The target is a HicB-like antitoxin of toxin-antitoxin system domain-containing protein.

Target sequence: MYIKFESYFDGNYWCARGIGVDIFTQGKSLDELMSNIQEAVELHYEDELERGESITILTLQEYEVRSHARAASC

Starting antibody Fv, with heavy (H:) and light (L:) chains each numbered sequentially: VH: QVQLVQSGAEVKKPGSSVKVSCKASGYSFSVSAFSWVRQAPGQGLEWIGGIAILRDKTNYNAKFQGRVTITVDKSTTTAYMELSSLRSEDTAVYFCARLSFRGAGYVFDVWGQGTTVTVSS VL: DIQMTQSPSSLSASVGDRVTITCKASQSIHFSLAWYQQKPGKAPKFLIYAADKLHSGVPDRFSGSGSGTDFTLTISSLQPEDFATYFCQQSFTTPFTFGQGTKLEIK

A model of the two together, with the target as the first chain:
């Protein structure tokens, strides 16, 4: 089964919100976030995993690209 | 039916160790996670640490790091917490609880009955 | 560590009263808050997750609200069986921490 997340930085933490599933988690780094997503999914879907279902996690990551353009450069 | 049944009350001397067991039944032990939470007399709840069984991953509250060991025995579906170098302030009821994830957080959705540990001379 | 502060520490109320208990986090925990009920000599009982969602089998007179740092538990019409101590718990970061508890006494 596929579980989808939207991830983004809120100024302090990397956050993940499930798309079509009621799961929200966070981490201080992207690596920590991915670990926490995996743990949250495992505990949320304990019954499915017990039945031998595999879970694929898909993440859509939002990044803001901020302009630092100087007047002469673009 | 999901149940957590803990070992009986213990009376211990300062400097010794205690090992509390928590027998789980009525659900899949191998994909679950457990925590230990204590409550001193007339006090609030304090998280000690936990284990995610699937990945054999332990997390400890830094307050107990170096004195606590949390283990599992999958063949008997039993979790254990061992606390060493006991002091009088370790006198408390020790609970095991199943860790679940609901919405935006970890919750303790099933609790054992508690094990009273008394540390006195 | 995230400190959870409950208010009031104790409270007396009558059957039928509306009761509100507050919980304040030392930093934003978004919605990563749970509420528990504990009766004397018993293990805590899980009531509310994600700040405002009732666990299965919890009476609908219980409700939760809040986000960020300020949270409330409300009992809309207090019943005799609601005499207990109530705890909030954050799970935004480890170590998981609990409020100090609010003891609810029935007049």
């Amino acid at each position: 089964m596929y579980i989808k997340f939207e991830s983004y930085f809120d100024g302090n933490y990397w956050c993940a919100r499930g798309i079509g599933v009621d799961i929200f988690t966070q981490g201080k780094s992207l690596d920590e976030l991915m670990s926490n997503i995996q743990e949250a999914v495992e505990l949320h879907y304990e019954d499915e995993l017990e039945r031998g279902e595999s879970i694929t996690i898909l993440t859509l990551q939002e990044y803001e690209v901020r302009s630092h353009a100087r007047a002469a450069s673009c | 039916q999901v149940q957590l049944v803990q070992s009986g009350a213990e009376v211990k001397k300062p400097g010794s160790s205690v090992k509390v067991s928590c027998k789980a039944s009525g659900y899949s032990f191998s994909v679950s996670a457990f925590s230990w939470v204590r409550q001193a007399p007339g006090q609030g709840l304090e998280w000690i640490g936990g284990i995610a069984i699937l990945r054999d991953k332990t997390n400890y509250n830094a307050k107990f790091q170096g004195r606590v060991t949390i283990t599992v025995d999958k063949s008997t579906t039993t979790a254990y917490m061992e606390l060493s170098s006991l002091r009088s302030e370790d006198t408390a009821v020790y609970f095991c609880a199943r860790l679940s994830f609901r919405g935006a957080g970890y919750v303790f959705d099933v609790w054992g009955q508690g094990t009273t540990v008394t540390v006195s001379s | 560590d995230i400190q959870m502060t409950q208010s009031p520490s104790s409270l007396s109320a009558s059957v039928g009263d509306r009761v509100t208990i507050t919980c304040k986090a030392s930093q934003s925990i978004h919605f990563s808050l749970a509420w528990y009920q504990q009766k004397p000599g018993k293990a805590p009982k899980f009531l509310i997750y994600a700040a405002d969602k009732l666990h299965s089998g919890v009476p609908d007179r219980f409700s939760g609200s809040g986000s960020g740092t300020d949270f409330t538990l409300t009992i809309s019409s207090l019943q005799p069986e609601d005499f207990a101590t109530y705890f909030c718990q954050q799970s935004f970061t480890t170590p998981f921490t609990f409020g100090q508890g609010t003891k609810l006494e029935i007049k």

None of these binders was made or assayed, so every structure and binding effect described is a computed prediction.

The first mutant, H:S100->E in CDR-H3, scored far below the starting design. The serine had only grazed target L43, and with glutamate there the antibody could not be placed reliably. The helix around target L43 is rich in glutamates, so charge repulsion is a likely cause.

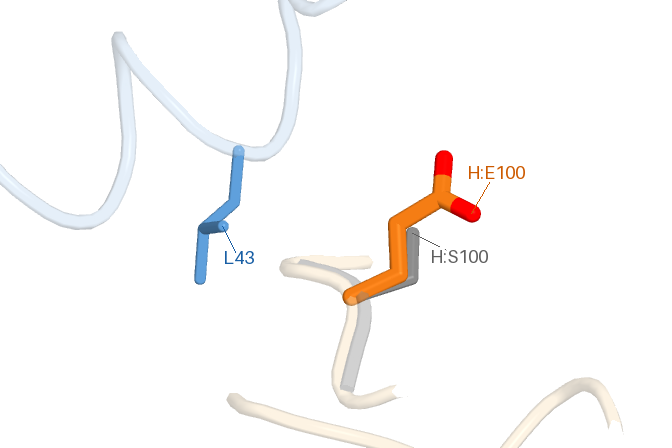
H:S100->E overlaid on the earlier pose near target L43, with the old side chain gray, the new one orange and target residues blue. Only one of the repeated predictions is pictured each time, with dashes for its possible hydrogen bonds; the description keeps to bonds found in a majority of the models.

The CDR-L1 edits L:H30->R and L:S32->A were together predicted to weaken binding greatly. The histidine had rested against target F24, while the serine had brushed target Q26. No dependable binding mode emerged. Losing a contact between two rings may have mattered, but neither edit was tried alone.

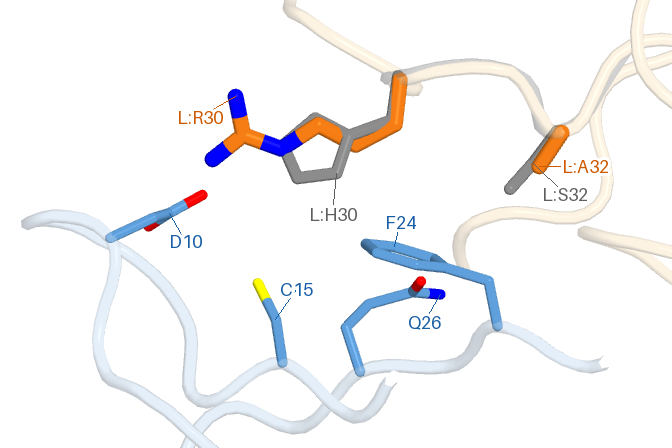
L:H30->R and L:S32->A overlaid on the earlier pose, near target D10, F24 and Q26.

With H:F101->Y in CDR-H3, predicted binding was about unchanged. Tyrosine kept phenylalanine's packing against target I23 and A40 and added L43. It also hydrogen-bonded to the backbone of target F24 and, through its own backbone, to target H44. The cost of taking a hydroxyl out of water may have offset these gains. Phenylalanine stayed.

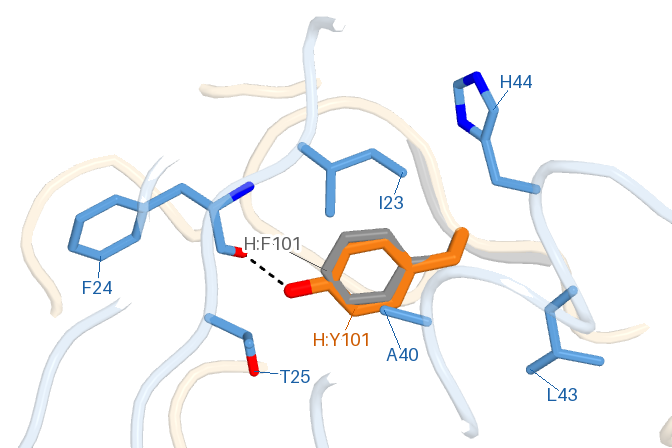
H:F101->Y among target I23, F24, A40, L43 and H44.

The calculation disfavored H:S32->H in CDR-H1. Serine had made glancing contact with target L43 and E46, whereas the mutant's placement was uncertain. A rigid ring may fit poorly so close to the helix. The starting design remained the best so far.

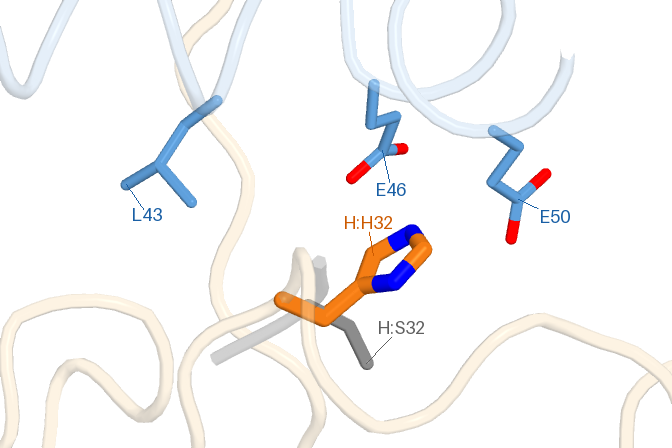
H:S32->H beside target L43, E46 and E50.

H:G103->S in CDR-H3 was predicted to strengthen binding. Glycine had formed a main-chain hydrogen bond with the backbone of target F24. Serine kept it and added a hydrogen bond to target D22, while H:R55 gained packing against target E42. A small hydroxyl group probably suited the neighboring carboxylate without disturbing the backbone pairing. This mutant became the best design so far.

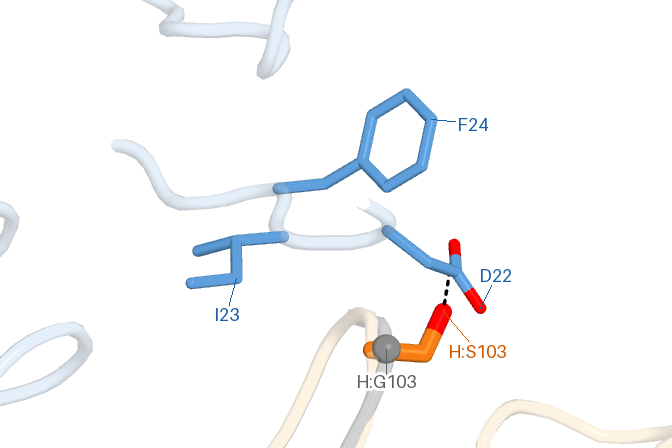
H:G103->S beside target D22, I23 and F24.

L:K53->N in CDR-L2 scored level with the best design so far and was not kept. Lysine had scarcely reached target D22, and asparagine made no lasting contact. A positive charge at this fringe apparently contributed little.

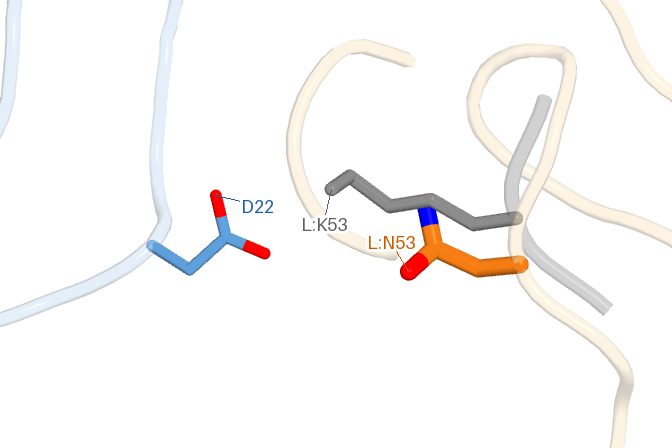
L:K53->N near target D22.

When H:A33->Q in CDR-H1 was combined with H:Y106->K in CDR-H3, predicted binding was weaker. Glutamine lay against target L43, as alanine had. Tyrosine had hydrogen-bonded to target E39 and packed against both E39 and L43; lysine formed a salt bridge with E39 but packed only against L43. The charge pair may not have repaid the loss of the broad ring, or glutamine may have crowded its site. Both edits were dropped.

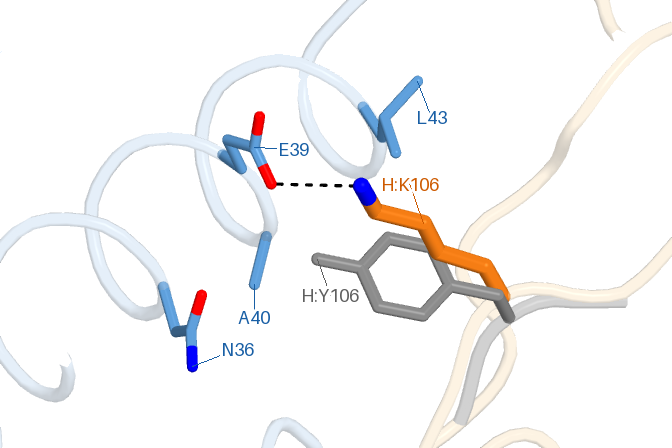
H:Y106->K with target N36, E39, A40 and L43.

H:V31->H in CDR-H1 made little difference to predicted binding. Valine had leaned on target E46. Histidine instead met target L49 and hydrogen-bonded to E50, while H:S28 picked up packing against E46. This looked like an even exchange, and valine was retained.

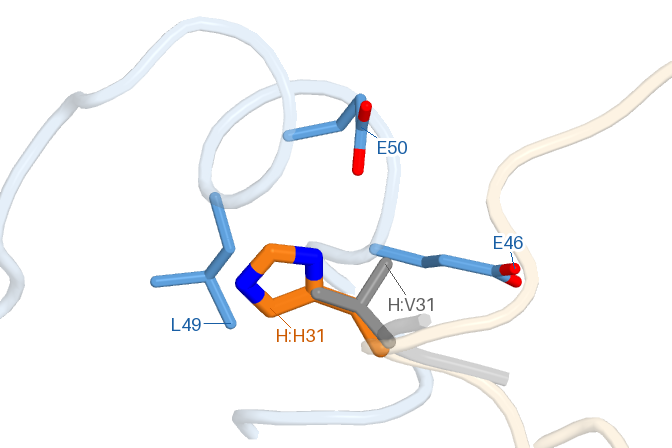
H:V31->H beside target E46, L49 and E50.

The pair H:I53->T in CDR-H2 and H:S100->K in CDR-H3 was predicted to boost binding. Neither H:I53 nor its replacement engaged the target steadily. Lysine, however, replaced serine's faint contact with target L43 by a salt bridge to E46. Elsewhere, H:S32 gained a hydrogen bond to target E46, and H:R55 lost its packing against E42. The salt bridge is a plausible explanation, consistent with glutamate's poor showing at the same position, although the lysine was never tried alone. Both edits were carried forward.

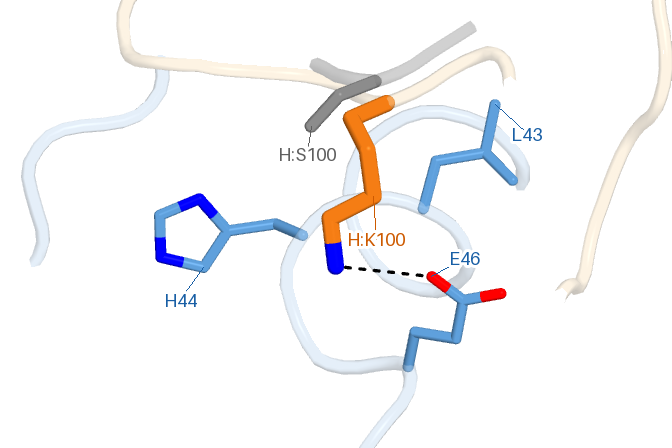
H:S100->K with target L43, H44 and E46.

A mutant carrying L:F31->E in CDR-L1 and L:F96->Y in CDR-L3 was neither favored nor disfavored. Neither position held a stable target contact before or after. H:F101 gained packing against target H44, and L:F92 lost its backbone hydrogen bond to target Q26, shifts that may have canceled. The edits were left behind.

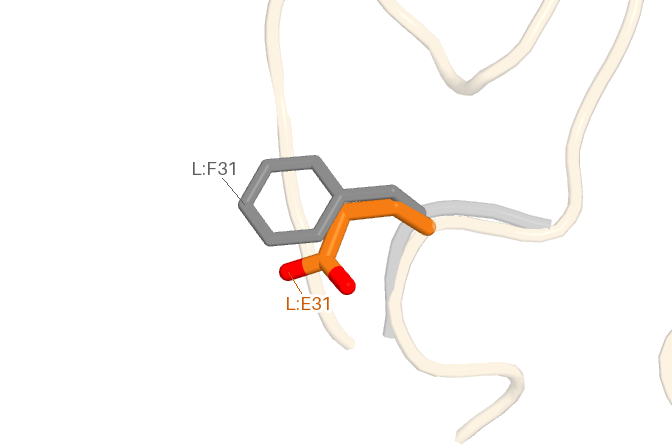
L:F31->E, with no target residue near enough to be shown.

H:Y106->E in CDR-H3 together with L:H30->F in CDR-L1 scored far below the best design so far and was discarded. The tyrosine had engaged target E39 and L43, while the histidine by then only skimmed target D10, F24 and Q26. The mutant had no trustworthy bound arrangement. Removing the ring and placing an acid beside target E39 probably hurt, though the light-chain edit may have contributed.

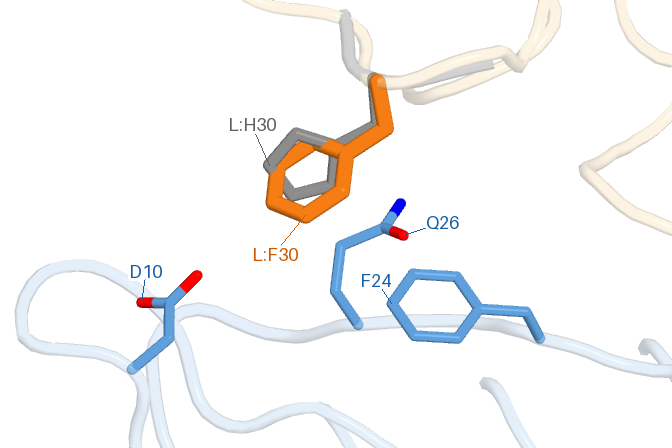
L:H30->F overlaid on the earlier pose, near target D10, F24 and Q26.

H:S32->K in CDR-H1 and H:A104->Y in CDR-H3 were jointly favored by the calculation. Lysine gave up serine's side-chain hydrogen bond to target E46, kept the backbone hydrogen bond and packing there, and reached target E50 with a salt bridge. Unlike the histidine tried earlier, lysine is flexible and reliably charged, which may explain the contrast. Tyrosine packed against target F24, which alanine had hardly reached. Either edit could account for the gain, and both entered the best design so far.

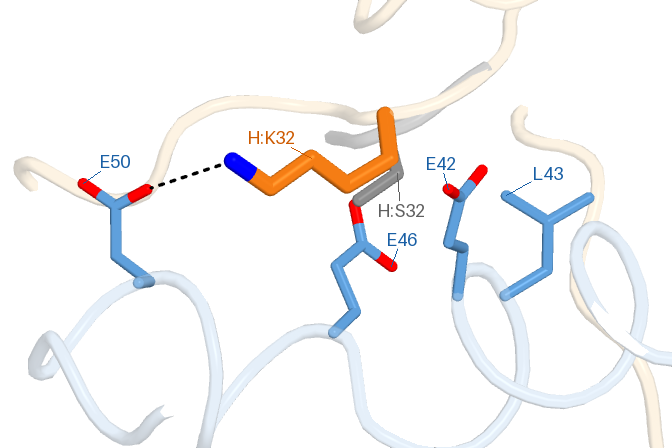
H:S32->K with target E42, L43, E46 and E50.

Combining H:S103->V in CDR-H3 with L:F92->M in CDR-L3 was predicted to diminish binding sharply. Valine kept the backbone pairing with target F24 and packed against D22 and F24, but lost serine's hydrogen bond to D22. Methionine preserved phenylalanine's packing against target Y13 and Q26 and added a backbone hydrogen bond to Q26. Although H:K57 gained a hydrogen bond to target S35, H:F101 lost its packing against target L43 and its backbone hydrogen bonds to L43 and H44. The branched, nonpolar valine may have unsettled CDR-H3, but its effect could not be separated from methionine's. Neither edit was kept.

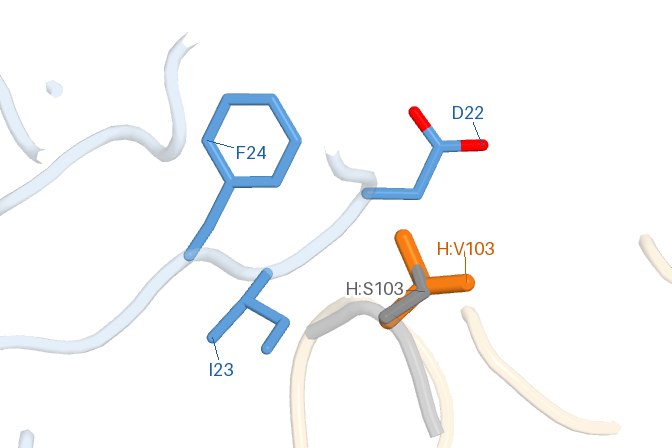
H:S103->V beside target D22, I23 and F24.

With H:L54->K and H:R55->T in CDR-H2, predicted binding was much weaker. Leucine had packed against target E42 and arginine had formed a salt bridge with it, but neither replacement held on to the target. H:A33 also lost its packing against target L43, and the backbones of H:K32 and H:F101 lost their hydrogen bonds to target E46 and H44, respectively. A positive charge one position over apparently could not stand in for the original pair, which was retained.

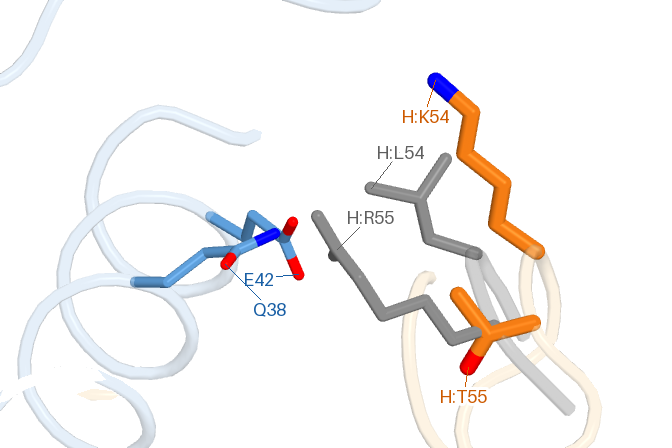
H:L54->K and H:R55->T near target Q38 and E42.

The mutant with H:L54->Y in CDR-H2 and H:L99->D in CDR-H3 was strongly disfavored. Tyrosine maintained leucine's packing against target E42, and H:K57 gained a hydrogen bond to target S35. H:L99 had packed against target L43, whereas aspartate only brushed L43 and E46. Trading a hydrophobic contact for a negative charge near the acidic helix seems the likelier cause, though the tyrosine cannot be ruled out. Both edits were rejected.

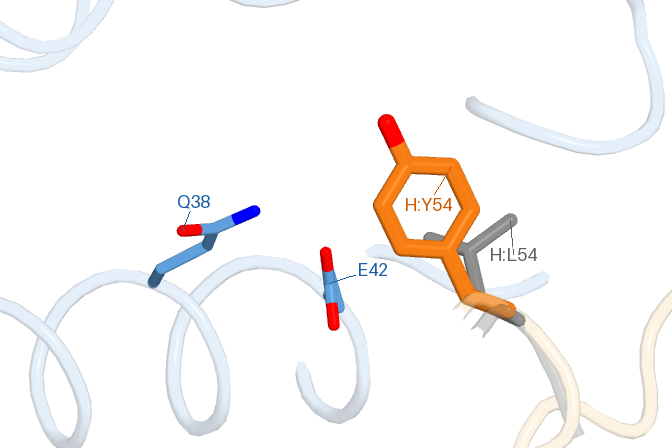
H:L54->Y near target Q38 and E42.

The best design overall carried H:S32->K, H:I53->T, H:S100->K, H:G103->S and H:A104->Y, with the light chain unchanged. It scored far above the starting design, and its interface was modeled with moderate confidence.

Final sequences: VH: QVQLVQSGAEVKKPGSSVKVSCKASGYSFSVKAFSWVRQAPGQGLEWIGGIATLRDKTNYNAKFQGRVTITVDKSTTTAYMELSSLRSEDTAVYFCARLKFRSYGYVFDVWGQGTTVTVSS VL: DIQMTQSPSSLSASVGDRVTITCKASQSIHFSLAWYQQKPGKAPKFLIYAADKLHSGVPDRFSGSGSGTDFTLTISSLQPEDFATYFCQQSFTTPFTFGQGTKLEIK

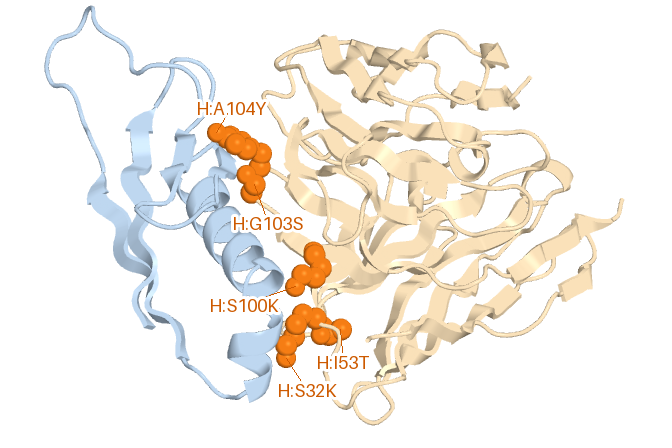
The whole final complex, with the target pale blue, the binder pale orange and side chains that differ from the start as orange spheres.

Against this target, the predictions favor a heavy chain that surrounds a hydrophobic center with well-placed positive charges. At the center, H:A33, H:L99, H:F101 and H:Y106 cover target L43. The aromatic ring of H:F101 also reaches target I23 and A40, and H:Y106 offers both packing and a hydrogen bond to target E39. Along the acidic helix, basic side chains are preferred: H:R55 for target E42, supported by nonpolar H:L54; H:R98 and H:K100 for target E46; and H:K32 for target E50. At the target's strand, the calculations favor small, polar H:S103, bonding to D22 and the F24 backbone, with aromatic H:Y104 against F24 and L:F92 against Y13 and Q26.

The predictions argue against glutamate at H:100 and histidine at H:32. With less certainty, because the edits came in pairs, they also discourage acids at H:99 or H:106, giving up the ring at H:106, valine at H:103, replacing L:H30, and breaking up the H:L54 and H:R55 pair.